User: The target is an Smr domain-containing protein from Burkholderiales, possibly just one domain of it: MLQALSDEIDVESLLDTDETLSFRRDTISLEVVRKLRRGHWSLQAQLDLHGLRRDGAREALGHFISDSARLGLRCVRVIHGKGHGSPGREPVLKGRVRRWLVQKQEVLAFVQARASDGGTGALIVLLNSP

The starting nanobody is: QVQLQESGGGLVQAGGSLRLSCAASGRSFENYVMAWFRQTPGKEREFVAAIMGIAGGTLYADSVKGRLTISRGNAKNTVSLQMNVLKPDDTAVYYCAAERVNSGLDFAYWGQGTQVTVSS

The two are predicted to dock like this:
Amino acid sequence: MLQALSDEIDVESLLDTDETLSFRRDTISLEVVRKLRRGHWSLQAQLDLHGLRRDGAREALGHFISDSARLGLRCVRVIHGKGHGSPGREPVLKGRVRRWLVQKQEVLAFVQARASDGGTGALIVLLNSP
Amino acid sequence: QVQLQESGGGLVQAGGSLRLSCAASGRSFENYVMAWFRQTPGKEREFVAAIMGIAGGTLYADSVKGRLTISRGNAKNTVSLQMNVLKPDDTAVYYCAAERVNSGLDFAYWGQGTQVTVSS
């Protein structure tokens, strides 16, 4: 039992890879995540968090997600940066943005952006649009 | 009394740049979506770009992505449209608009427009 669970977890981790750090609600199928990763939905809005401090970035992200959902937007891009900072600049937001997004009920799924959409410095977010 | 006033239009050669500005007065538009539309004679107004309230998230029409940049001024009652690599097809009257986030994208406030003309 323990070995079978570890093997299944290992395989699914490789398919979703930690480097992409994808997320989906329980009701969202893996096919939706694949479509999102392939660019099935047009990017309707974007938020650039580059250079923002942690608290300011958290507040901006919360407002952006809520406002985007109220406006009926389905798919948006969040740019958080790749972590290559100069001395004296604020810390990288990369891991924190993912943790903040899962807390918003409007977020159905997210994936790492394709290279053309910002790569490892950005997330593509699918919203609950009524 | 709410007013939106555009400025910065003019004549420019293809490949050139212009920066449009929109000043809002009469109330705070900090929580509003502020947007640019454009219109050529005989055609419907076309969405160009928008910037969301405090968050500063941006939306762009596909036809202008990569060439035009919307930003909000330090006073938060101004919005700018930086226009680079201009093409003759960008010739239009450009309108500033504003709307509350929770009212959808049906814009209630409009400026009088500023002419942009791009010559070959």

Where do they meet?

Advisor: The site combines a target helix carrying His63, Phe64, Asp67 and Leu71 with a strand running from Ala45 to Leu47. In the binder's CDR2, Met52 and Ala55 rest on the helix, Thr58 makes a backbone hydrogen bond with target Gln46, and Leu59 covers target Ala45 and Leu73. In CDR3, Val101 and Leu105 meet target Leu71. Numbering is sequential along each chain.

All structures and outcomes here are computed predictions, with no binding measurements behind them.

User: What does Gly57Tyr + Gly104Phe do to the binder?

Advisor: It ranks far worse than the start. Gly57 in CDR2 grazes target Gln46, Leu47 and Phe64, while Gly104 in CDR3 grazes target Leu71. With both rings added, the binder has no reliable placement, perhaps for lack of room.

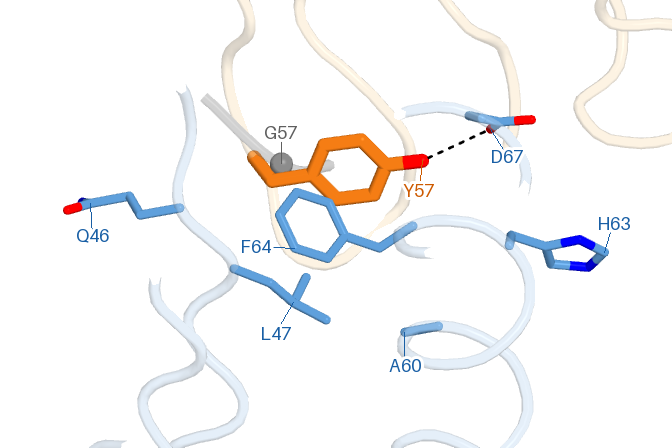
Gly57Tyr, with the old residue gray, the new orange, and target residues including Gln46, Leu47 and Phe64 blue. Here and below, any dashes link polar atoms that lie close in one sampled model; the text counts only contacts that most of the models share.

User: And Val33Arg + Leu105Phe?

Advisor: Computed binding goes down sharply. Val33 in CDR1 lightly touches target Leu71, which binder Leu105 also leans on. The new arrangement is uncertain, but a charge and a rigid ring may fit poorly around that nonpolar side chain.

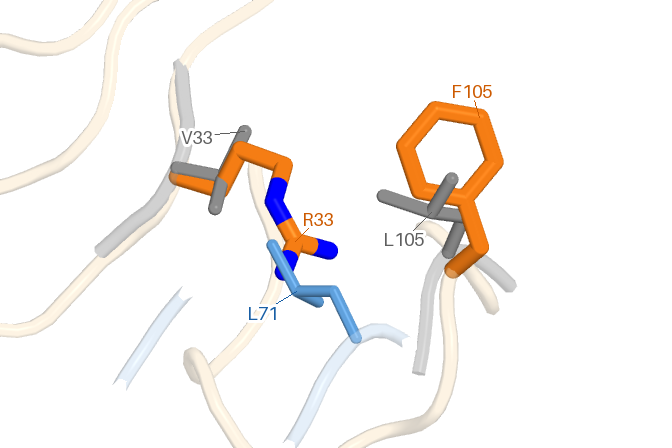
Val33Arg + Leu105Phe overlaid on the earlier pose, beside target Leu71.

User: What about Gly57Ala + Val101Glu?

Advisor: This pair is predicted to be very damaging, leaving no dependable complex. Binder Val101 sits against target Asp67 and Leu71, so glutamate could bring like charges together. The added methyl at position 57 may also contribute.

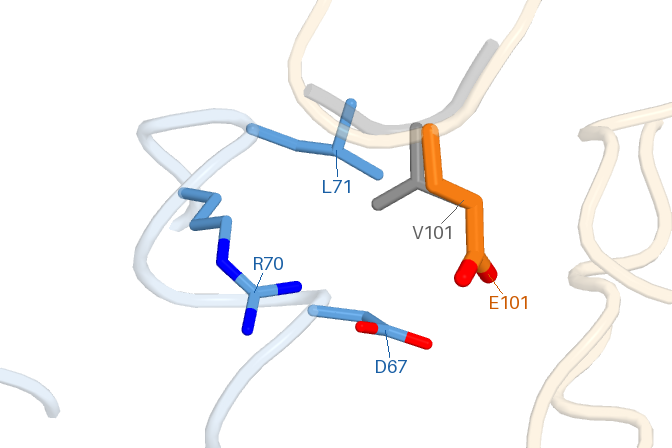
Val101Glu superimposed on the earlier pose, with target Asp67, Arg70 and Leu71.

User: How does Ile54Tyr + Arg100Lys fare?

Advisor: It ranks better and becomes the current lead. Ile54 in CDR2 has no lasting target contact, whereas tyrosine lies against target His63, although binder Ala55 lets go of target His63 and Phe64. Position 100 in CDR3 has no steady partner either way. Ring-against-ring packing is a plausible source of the gain, but the swaps are not separated.

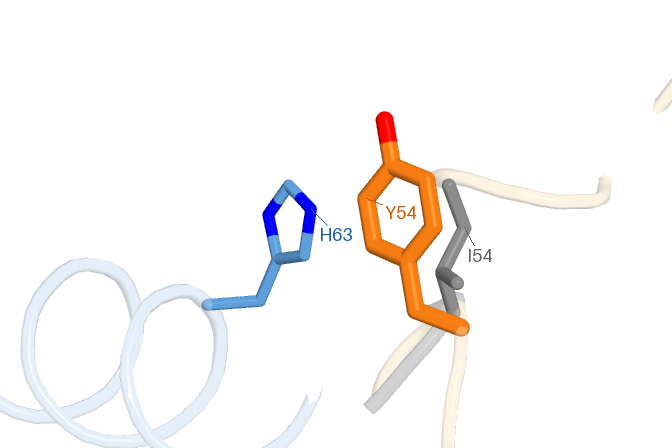
Ile54Tyr beside target His63.

User: What happens with Gly53Leu + Glu99Ala?

Advisor: The design is computed to be strongly unfavorable against the current lead. Neither Gly53 in CDR2 nor Glu99 in CDR3 holds the target steadily, and the variant cannot be placed with confidence. The contacts do not explain this result.

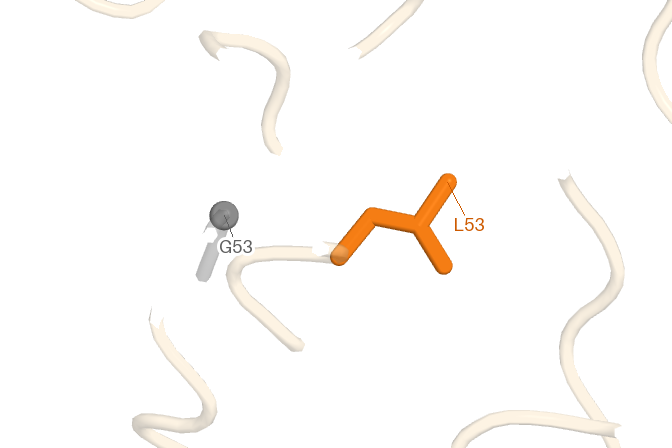
Gly53Leu overlaid on the earlier pose, with no target residue near enough to draw.

User: And Gly57Thr + Leu105Arg?

Advisor: It ranks far worse, with no clear binding mode. Threonine adds a branched side chain where glycine skims target Gln46, Leu47 and Phe64. Arginine puts a charge where leucine now just reaches target Leu71. Either could disturb the fit.

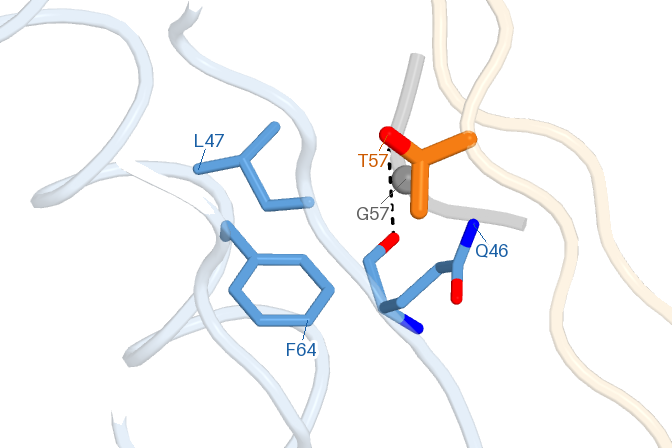
Gly57Thr with target Gln46, Leu47 and Phe64.

User: What comes of Thr58Ala + Gly104Ala?

Advisor: Predicted binding falls steeply, and the docking becomes uncertain. Binder Thr58 bonds to target Gln46 through its backbone, which alanine could also do, though threonine better favors an extended strand. Binder Gly104 brushes target Arg70 and Leu71, where its flexibility may matter.

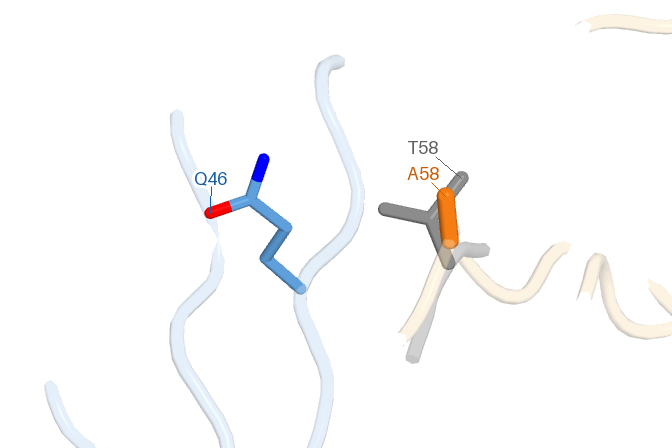
Thr58Ala placed on the earlier pose, next to target Gln46.

User: How about Gly56Gln + Asn102Tyr?

Advisor: These swaps are predicted to be highly damaging together. Gly56 in CDR2 only skims target Leu47, as Asn102 in CDR3 does target Arg70 and Leu71. No trustworthy complex emerges, and such faint contacts leave the cause unclear.

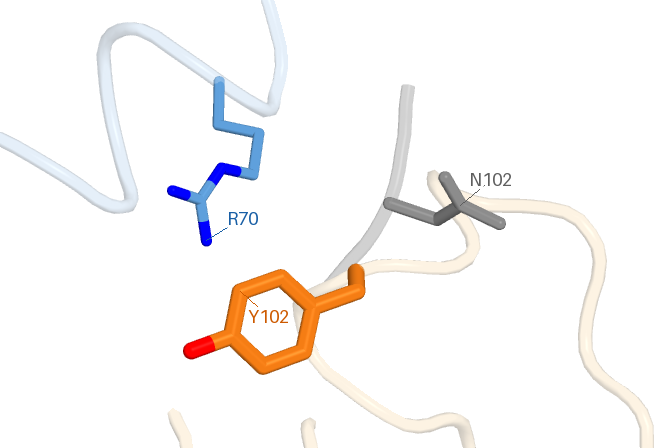
Asn102Tyr overlaid on the earlier pose, near target Arg70.

User: What does Tyr54Glu + Val101Trp give?

Advisor: A much worse ranking, with no settled placement. The binder gives up the ring that meets target His63, and tryptophan may be too bulky where valine nestles against target Asp67, Arg70 and Leu71.

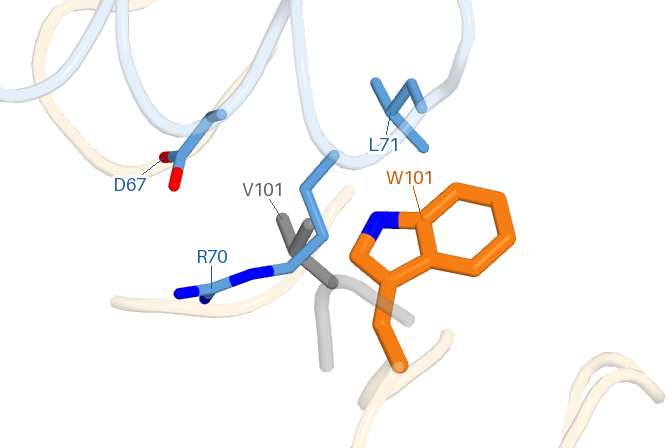
Val101Trp superimposed on the earlier pose, with target Asp67, Arg70 and Leu71.

User: And Leu59Phe + Gly104Asp?

Advisor: Computed binding goes far down, and the pose is unreliable. Phenylalanine may not fit leucine's place on target Ala45 and Leu73. Aspartate at 104 could in principle pair with target Arg70, but it also removes glycine's flexibility and brings charge near target Leu71.

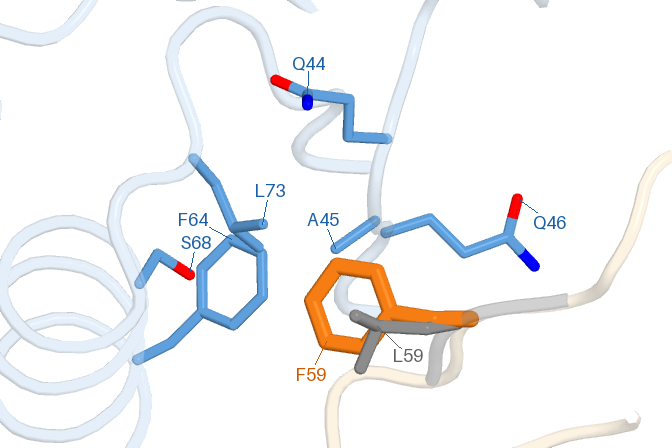
Leu59Phe overlaid on the earlier pose, with target residues including Ala45, Phe64 and Leu73.

User: Where does Tyr54Arg + Thr58Ser rank?

Advisor: It ranks worse than the current lead. Arginine still lies against target His63 and forms a salt bridge with target Asp67, but it approaches the target's positive Arg70. Serine preserves the backbone bond to target Gln46, and binder Ala55 regains target Phe64. Repulsion may offset the salt bridge, or serine may support the strand less well.

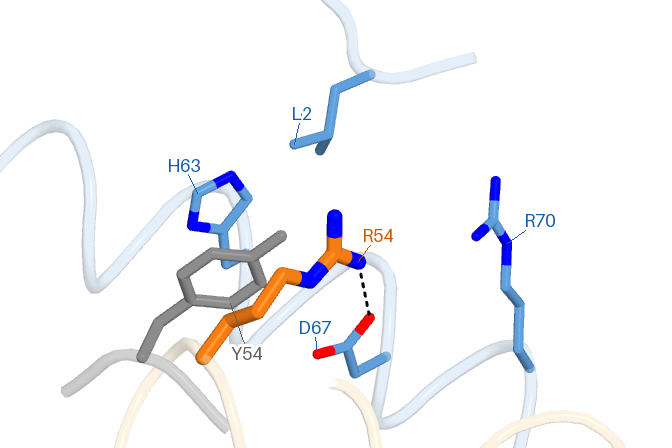
Tyr54Arg with target Leu2, His63, Asp67 and Arg70.

User: What about Tyr32Gly + Gly53Leu?

Advisor: The pair is predicted to be advantageous and joins Ile54Tyr + Arg100Lys in the current lead. Neither position 32 in CDR1 nor 53 in CDR2 steadily contacts the target, before or after. However, binder Tyr54 gains packing and a hydrogen bond with target Glu59, binder Ala55 trades target Ala60 for His63, and binder Val101 leaves target Asp67 and Arg70.

This suggests that the loops resettle. Since Gly53Leu ranks far worse alongside Glu99Ala, the accompanying swap appears to matter.

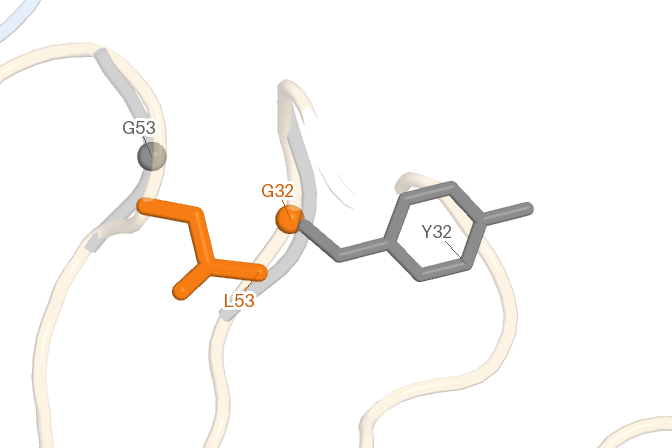
Tyr32Gly + Gly53Leu, with no target residue close enough to show.

User: How does Tyr54Asn + Leu59Ala compare?

Advisor: It ranks far below the current lead and lacks a convincing pose. Asparagine may be too short to span target Glu59 and His63 as tyrosine does, while alanine offers much less nonpolar surface to target Ala45 and Leu73.

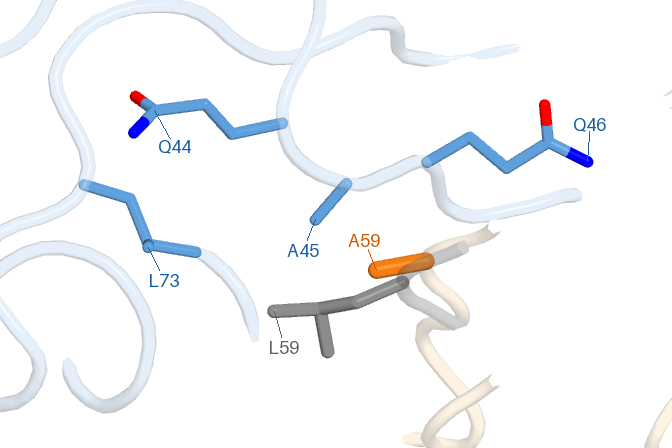
Leu59Ala with target Gln44, Ala45, Gln46 and Leu73.

User: And Leu59Phe + Glu99Phe?

Advisor: That design is computed to be very unfavorable, with no reliable placement. In the current lead, binder Glu99 forms a salt bridge with target Arg70, which phenylalanine cannot make. A ring at 59 may again crowd target Ala45 and Leu73.

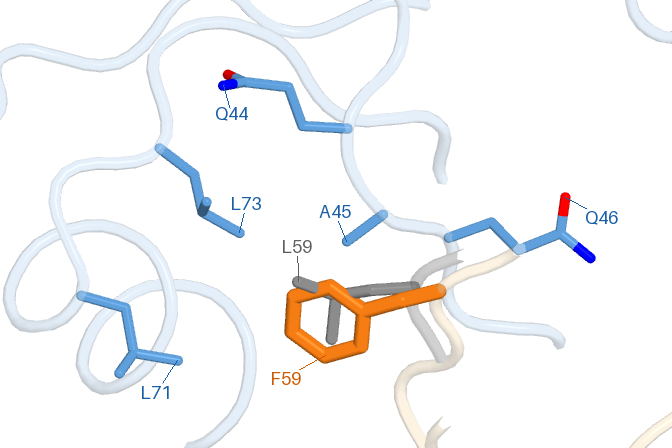
Leu59Phe among target residues including Ala45, Leu71 and Leu73.

User: What follows from Tyr54Asp + Leu59Thr?

Advisor: Computed binding drops a long way, and the binder shifts. Aspartate loses tyrosine's contacts with target Glu59 and His63, possibly repelled by the glutamate. Threonine meets target Leu71 instead of Ala45 and Leu73. Binder Gly104 gains a backbone hydrogen bond to target Arg70, but the salt bridge to that arginine, the backbone pairing with target Gln46 and binder Ala55's contact with target His63 all disappear.

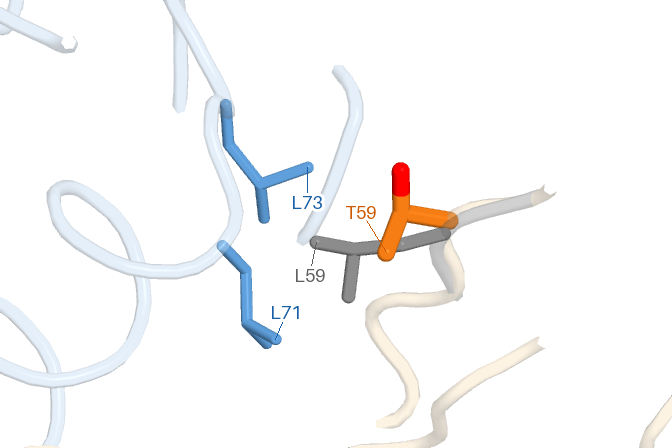
Leu59Thr with target Leu71 and Leu73, the old binder overlaid on the new pose.

User: How about Tyr54Ala + Ala55Leu?

Advisor: It is predicted to be severely damaging, and no clear complex results. Alanine removes the ring and hydroxyl serving target Glu59 and His63. Leucine may overfill the space Ala55 occupies against target His63 and Phe64.

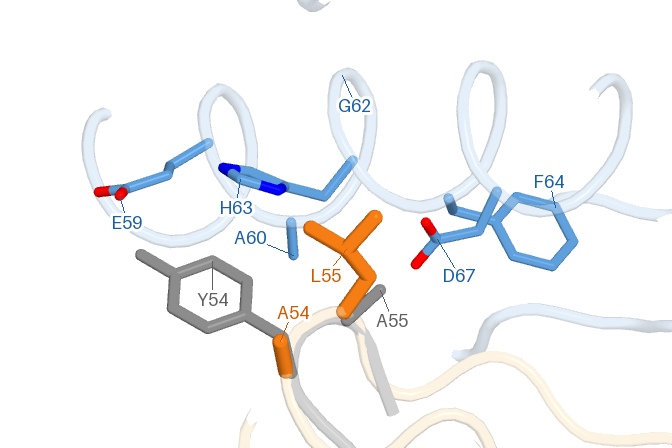
Tyr54Ala + Ala55Leu on the earlier pose, with target residues including Glu59, His63 and Phe64.

User: What does Gly56Tyr + Leu59Val do?

Advisor: It is predicted to be tolerated, ranking about level, so the current lead stays. In a shifted pose, position 56 goes from grazing target Leu47 to packing and backbone pairing with target Gln46. Valine meets target Leu71 and Leu73 rather than Ala45 and Leu73, and binder Met52 gains target Leu71. Binder Tyr54 exchanges target Glu59 for Leu47 and a hydrogen bond to the backbone of target His63, a residue that binder Ala55 releases. Gains and losses seem to cancel.

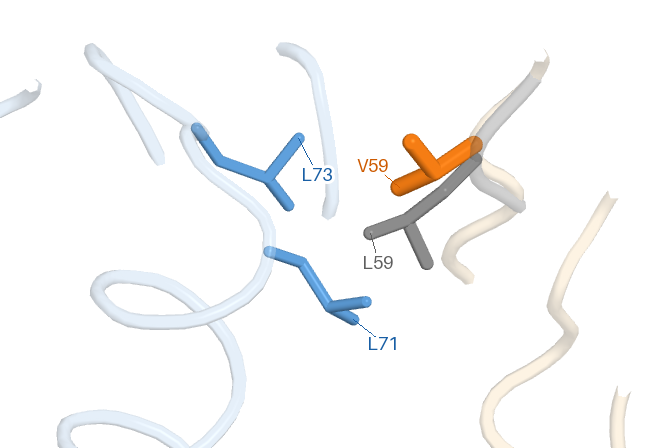
Leu59Val with target Leu71 and Leu73, the old binder superimposed on the new pose.

User: And Leu59Val + Leu105Ala?

Advisor: This design ranks worse. Valine keeps target Ala45 but loses Leu73, and alanine hardly reaches target Leu71, which leucine covers. Binder Ala55 gains target Ala60, while binder Tyr54 loses its hydrogen bond to target Glu59. Shortening both leucines probably thins the nonpolar packing.

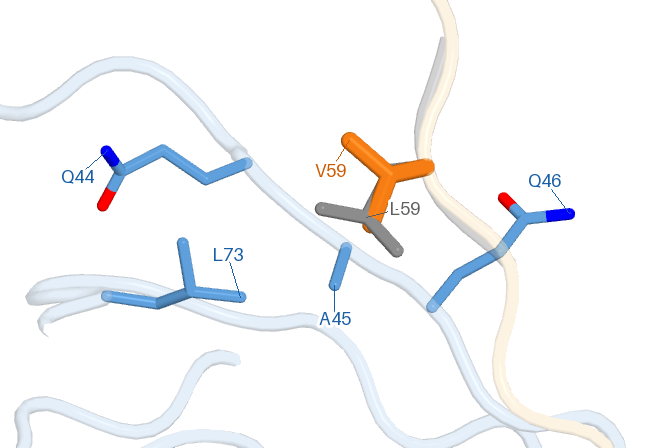
Leu59Val with target Gln44, Ala45, Gln46 and Leu73.

User: Which design is best overall?

Advisor: The one carrying Tyr32Gly + Gly53Leu + Ile54Tyr + Arg100Lys, which ranks far better than the start and has a confidently predicted interface: QVQLQESGGGLVQAGGSLRLSCAASGRSFENGVMAWFRQTPGKEREFVAAIMLYAGGTLYADSVKGRLTISRGNAKNTVSLQMNVLKPDDTAVYYCAAEKVNSGLDFAYWGQGTQVTVSS

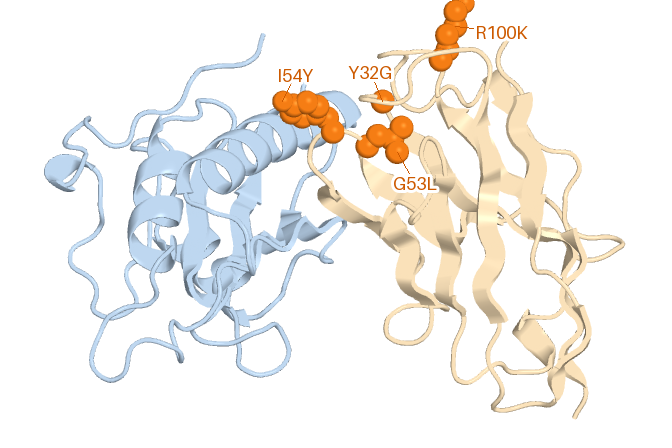
The final complex, with the target pale blue, the binder pale orange and the changed side chains as orange spheres.

User: What does this target want from a binder?

Advisor: The predictions favor a CDR2 that bridges the target's helix and strand. On the helix, they favor tyrosine at 54, whose ring and hydroxyl suit target His63 and Glu59. Beside it, the binder's small Ala55 fits against target His63 and Phe64, and its flexible Met52 against target Phe64 and Asp67. Along the strand, binder Thr58 pairs with the backbone of target Gln46, and leucine at 59 spans target Ala45 and Leu73. Framework Lys65 adds a hydrogen bond to the backbone of target Leu43.

In CDR3, they favor an acidic residue at 99 facing target Arg70 and leucine at 105 on target Leu71. Glycine at 32 and leucine at 53 appear to help indirectly as a pair.

Because every swap comes with a partner, the cautions are inferences. The predictions favor keeping glycine at binder positions 57 and 104, and avoiding short or acidic residues at 54, a ring or a very small side chain at 59, and added bulk or charge at 101 and 105.